# Substitutions in a nanobody against an Asp23/Gls24 family protein

The target was an Asp23/Gls24 family envelope stress response protein from Actinokineospora.

Target sequence: MSPEDRGTLTIAPSVVRRVAERAADSTPGAARTAGALGMGRHGAAADVDGDGPQVRLRVELALRYPAELRSVAAAVRARVADEVERITGYQVRRVEVVVTGLVAPTGKRVE

Starting nanobody, numbered sequentially along the chain: DVQLQASGGGSVQAGGSLRLSCVASQNISSFASIGWYRQVPGSQRERVALIYGDNPDYAGSVEGRFTISRDNAKNSIYLQMNNLKPEDSAVYYCRARDEEAYWGQGTQVTVSS

Here is the predicted structure of the unmutated complex.
Amino acid sequence: MSPEDRGTLTIAPSVVRRVAERAADSTPGAARTAGALGMGRHGAAADVDGDGPQVRLRVELALRYPAELRSVAAAVRARVADEVERITGYQVRRVEVVVTGLVAPTGKRVE
Amino acid sequence: DVQLQASGGGSVQAGGSLRLSCVASQNISSFASIGWYRQVPGSQRERVALIYGDNPDYAGSVEGRFTISRDNAKNSIYLQMNNLKPEDSAVYYCRARDEEAYWGQGTQVTVSS
């Protein structure tokens, strides 16, 4: 195998997306929600625009309530950018965070 | 326009401790993340410990030995490094991030066997 083959790395967009989703989910204050049709719990969903060496990301997730939503969203943006850059070597130009829902504390029944 | 000044590096024997400090020129609570990276010559900078919001995040190699903290009143963050090992030897950099990353000058940590 030639040195050029060992030095070439192509990172599939699905890998970048998965890295972003895991980074978002690991941020304190991020929440998982029930999936459509009861198909388990869902974390963040990410979209990746670009094919390297620069990418832009959009991350949709729910946050736990009550929370300082602006602060948690900023933490999500920073962690997602940091982890994608660390793992892929790409430059993250932007991370857009969309809060799609709020999740109440576990065990509370709304009456 | 963001300035970060790191200090507290030095030489210590394995098993020893050091405390690094970083003072920011502006309110550190305004950054989405702030913390420490380190770099060995010939390698890329690697994450050591960052605070995202109020939540610390550590590299696996330092978890349990290092503690990051901050003092908003002094615009400062700290890295308490206990049970130091030779592989912890590096230049340590303070970093803050909002949309962009801002880096301080490095401070050398040298851990001898």

Every structure and binding effect described here was predicted by computation rather than measured.

## The CDR loops along the target helix

Y52→G + D57→E made the modelled interface deteriorate sharply relative to the reference, meaning the best design so far, here the starting nanobody. In the binder's CDR2, Y52 had rested against target A78, R79 and D82 and hydrogen-bonded to D82, while D57 had formed a salt bridge with target R79. The variant could not be placed reliably. Glycine removed the entire ring and glutamate lengthened the acidic side chain, so either could have been responsible.

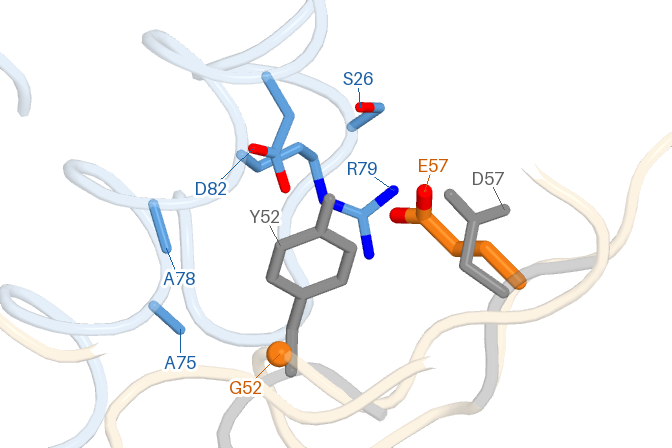
Y52→G + D57→E overlaid on the reference pose near target A78, R79 and D82, with old side chains gray, new ones orange and target residues blue. The close-ups each come from a single predicted structure, whose polar contacts are dashed; the text follows the consensus of the predictions, so the two can differ.

With S33→Y + N55→F + R97→K, the nanobody was far less likely to bind, by the model. S33 in CDR1 had grazed target A78 and D82, N55 in CDR2 had lain against target loop residue P28, and R97 in CDR3 had made salt bridges to target D82 and E85. No dependable pose remained, perhaps because the new aromatic rings lacked room.

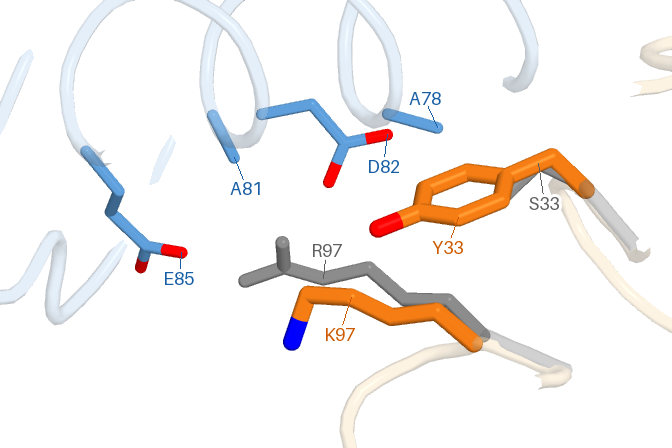
R97→K and S33→Y overlaid on the reference pose beside target A78, D82 and E85.

D57→E + R97→H caused a large deterioration in the modelled interface. Both positions had supplied salt bridges, to target R79 and to target D82 and E85 respectively, and the binder's placement became uncertain. Histidine is shorter than arginine and mostly neutral, which plausibly made it a poor partner for those acids.

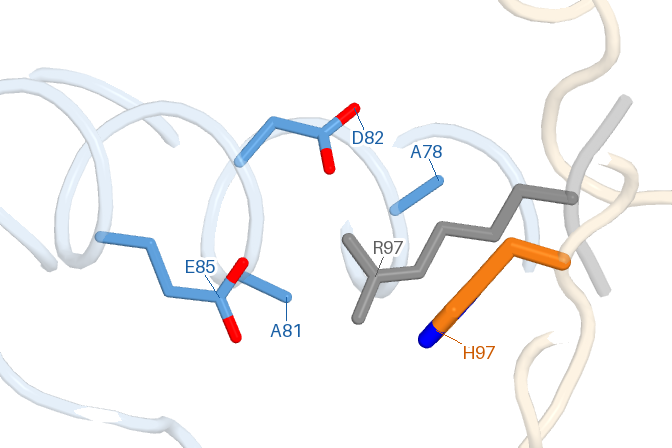
R97→H with target A78, D82 and E85.

The model rated S33→T + D57→S much less likely to bind and found no convincing arrangement for it. Threonine added a branch close to target A78 and D82, while serine removed the charge that had paired with target R79. Crowding and lost attraction were both possible causes.

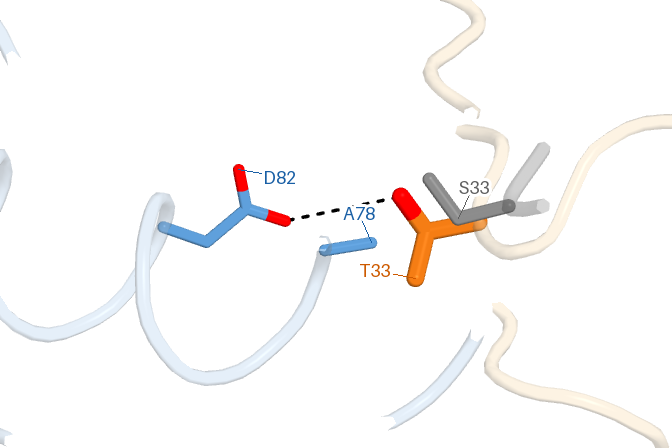
S33→T beside target A78 and D82.

After A32→I + L50→F, the modelled interface deteriorated severely. A32 in CDR1 had sat against target A74, and L50 in CDR2 had just reached target D82. Both side chains grew, and the loss of a credible pose suggested that at least one site had little spare room.

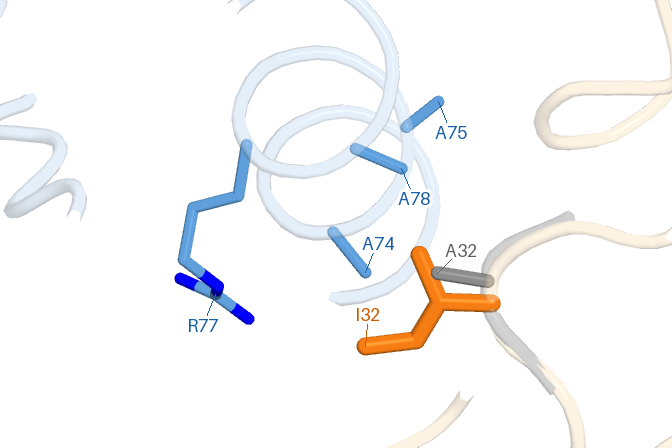
A32→I overlaid on the reference pose near target A74, A75 and A78.

## The nonpolar patch and the acidic pair

S33→A + G53→L + D98→L improved the modelled interface, and this variant became the reference. G53 in CDR2 had only brushed target A75, whereas leucine settled against target S71, V72 and A75, a mostly nonpolar patch suited to an aliphatic side chain. A33 kept serine's light contact with target A78 and D82, and position 98 in CDR3 had no consistent partner before or after. Binder R97 also gained packing against target A78, while binder Y52 lost its packing against target D82. L53 looked the likeliest contributor, although this variant could not separate the three.

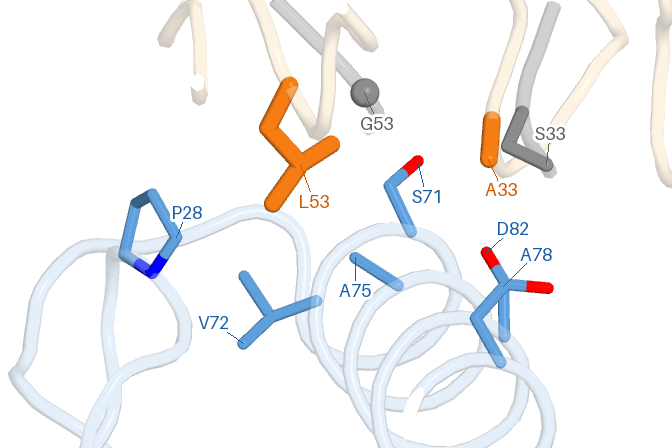
G53→L and S33→A with target S71, V72, A75, A78 and D82.

N55→K made the nanobody more likely to bind, by the model, and was carried forward. Lysine lay against target P28 just as asparagine had, so the contacts did not explain the gain. Its longer hydrocarbon stem may have suited the proline ring.

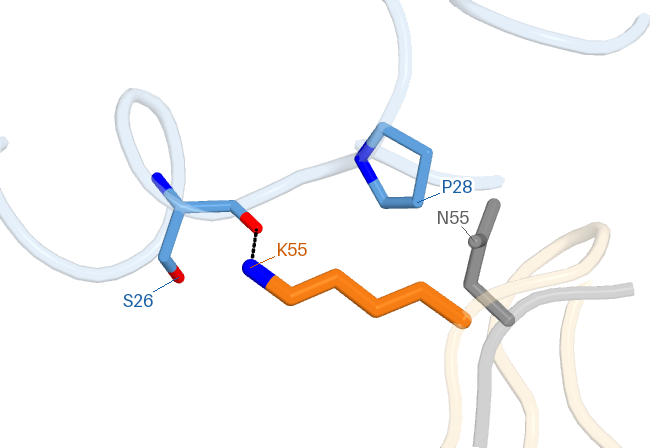
N55→K near target S26 and P28.

With I34→T + R97→K, the modelled interface improved, and both substitutions joined the reference. Position 34 in CDR1 had no persistent target contact in either form. R97 had touched target A78 and formed salt bridges with D82 and E85, while K97 packed against A78 and D82 with neither bridge. Those bridges were evidently dispensable here, but the gain could have come from lysine's fit or from an indirect effect of T34. The result also shifted suspicion toward the aromatic substitutions that had accompanied R97→K earlier.

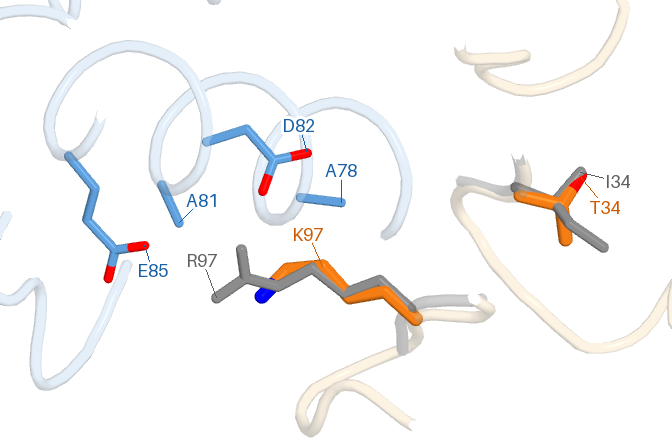
R97→K and I34→T with target A78, D82 and E85.

## CDR1 at target A74

A32→L alone left the nanobody far less likely to bind, by the model. Alanine had fitted against target A74, but with leucine no reliable complex emerged. Together with the earlier isoleucine variant, this suggested a close approach with room for little more than a methyl group.

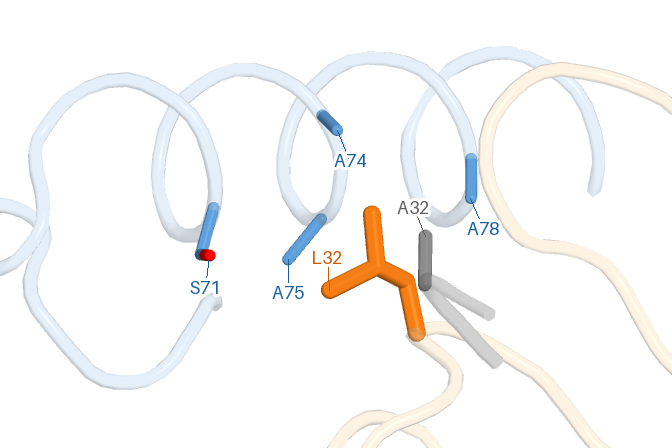
A32→L beside target S71, A74, A75 and A78.

A32→T + L50→W + L98→F made the modelled interface deteriorate greatly. In the reference, binder A32 met target A74, binder L50 skimmed target D82, and binder L98 now lightly touched target A74 and A78. All three grew and the pose became uncertain, consistent with crowding at one or more of these sites.

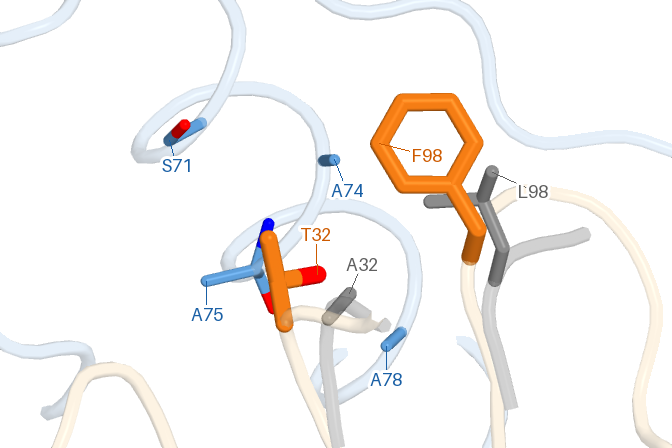
A32→T and L98→F near target A74, A75 and A78.

## CDR2 and CDR3 across the helix face

For Y52→W + K55→L, the model judged binding much less likely. Y52 had covered target A78 and R79 and hydrogen-bonded to D82, and K55 had leaned on target P28. The variant had no trustworthy placement. Tryptophan is bulkier and lacks tyrosine's hydroxyl, while leucine replaced a flexible, charged chain with a branched one, and either difference could have mattered.

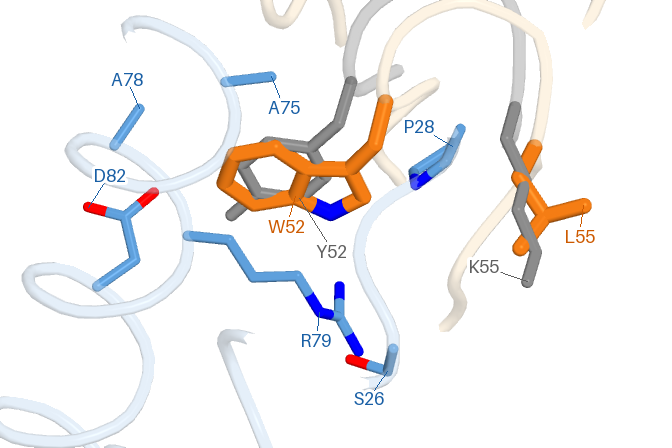
Y52→W + K55→L with target P28, A78, R79 and D82.

The modelled interface deteriorated with L53→G, a return to the starting residue. Leucine by then reached target P28, S71, V72 and A75, and glycine kept only a glancing contact with A75. New packing of binder Y52 against target D82 and binder D57 against target R79 did not compensate. This isolated the benefit of leucine, which probably came from covering that patch.

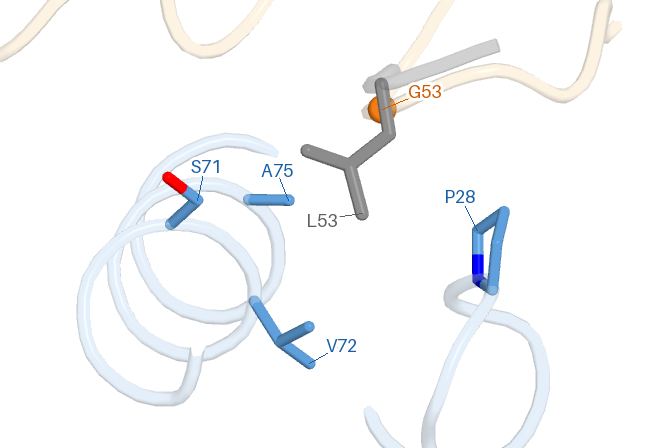
L53→G beside target P28, S71, V72 and A75.

K97→Y made binding far less likely, by the model. Lysine had lain along target A78 and D82, whereas the tyrosine variant could not be positioned with confidence. Since arginine and lysine had both been accommodated and the histidine variant had not, a flexible, positive side chain seemed to suit this acidic region.

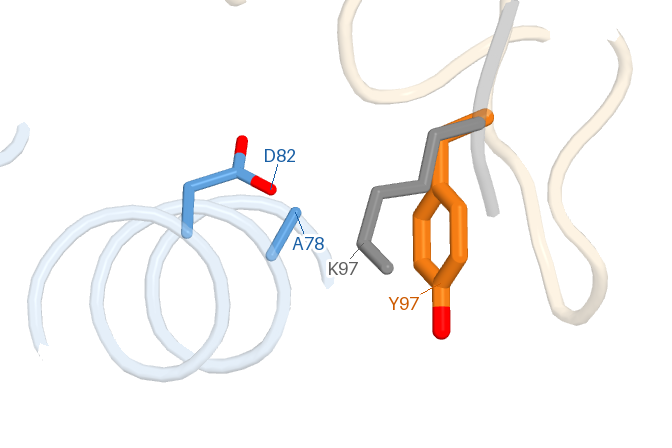
K97→Y overlaid on the reference pose near target A78 and D82.

L50→M + Y52→F brought a steep deterioration of the modelled interface, leaving no well-defined pose. Phenylalanine retained the ring that had met target A78 and R79 but lacked the hydroxyl that had bonded to target D82. That was a tempting explanation, but methionine also altered a residue bordering D82, so the hydroxyl was not tested alone.

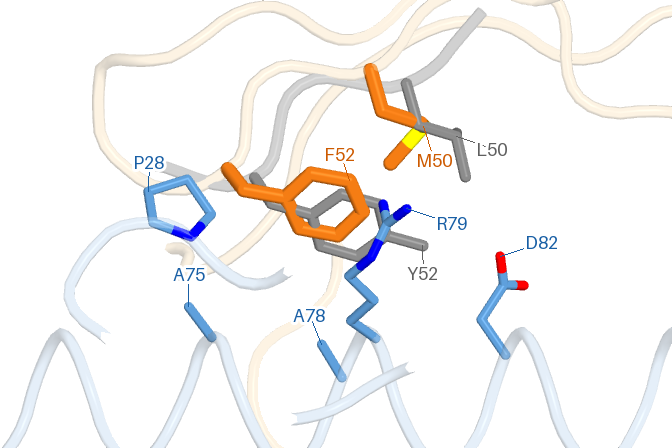
Y52→F and L50→M with target A78, R79 and D82.

By the model, Y52→V on its own was much less likely to bind. Short, branched valine offered neither tyrosine's broad surface for target A78 and R79 nor its hydrogen bond to target D82, and no convincing complex formed. Tyrosine mattered, probably through some combination of ring and hydroxyl.

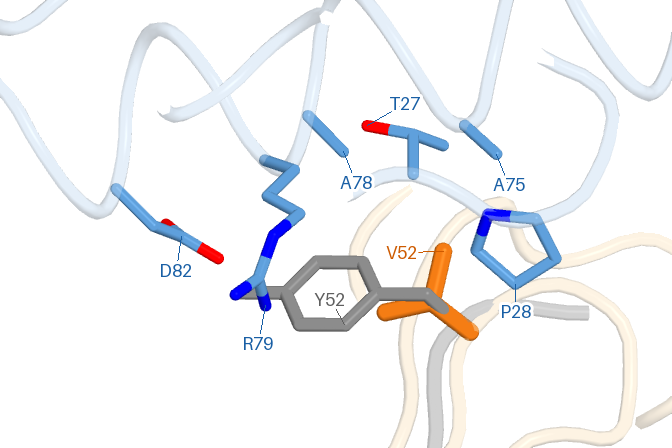
Y52→V overlaid on the reference pose near target A78, R79 and D82.

Under K55→N + K97→R + L98→S, the modelled interface deteriorated, and the reference was kept. N55 still met target P28, R97 regained salt bridges to target D82 and E85 in place of lysine's packing, and S98 brushed target A78 but no longer A74. Two substitutions reversed parts of earlier improvements, which may explain the decline. Restoring salt bridges was not enough to prevent it.

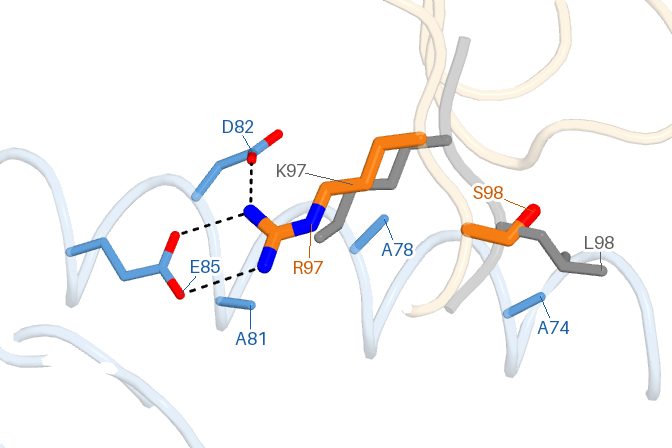
K97→R and L98→S with target A74, A78, D82 and E85.

## The whole interface

The best design carried S33→A + I34→T + G53→L + N55→K + R97→K + D98→L. Its interface was confidently predicted, and by the model it was far more likely to bind than the starting nanobody.

Final sequence: DVQLQASGGGSVQAGGSLRLSCVASQNISSFAATGWYRQVPGSQRERVALIYLDKPDYAGSVEGRFTISRDNAKNSIYLQMNNLKPEDSAVYYCRAKLEEAYWGQGTQVTVSS

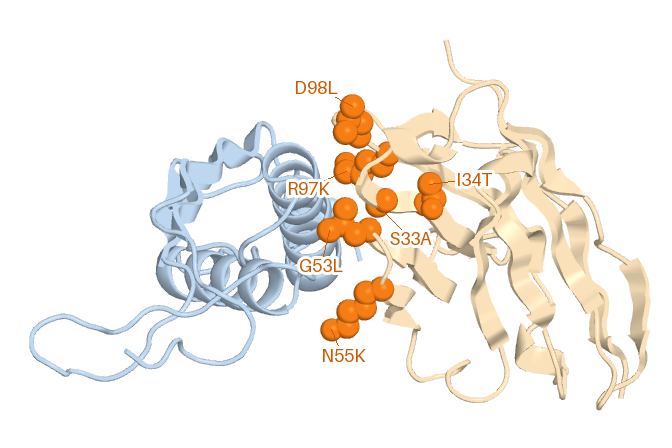
The final complex, with the target pale blue, the binder pale orange and side chains that differ from the start as orange spheres.

The predictions favored a binder that covered the small residues of the target helix and complemented the charges beside them. That meant a small alanine at 32 against target A74, tyrosine at 52 for target A78, R79 and D82, and leucine at 53 over target P28, S71, V72 and A75. Lysine was preferred at 55 beside target P28, and a flexible, positive side chain at 97 beside target A78 and D82.

Binder D57, R95 and E99 formed salt bridges with target R79, D82 and R77 respectively, although none was tested alone. Like charges remained close together, with binder framework R47 near target R86 and binder D57 near target E83.

The predictions disfavored enlarging binder position 32, replacing Y52, stripping the side chain from 53 and placing a ring at 97. Substitutions at 50 and 57 and larger residues at 33 also fared poorly, but only ever appeared alongside other changes, so the case against each was less certain.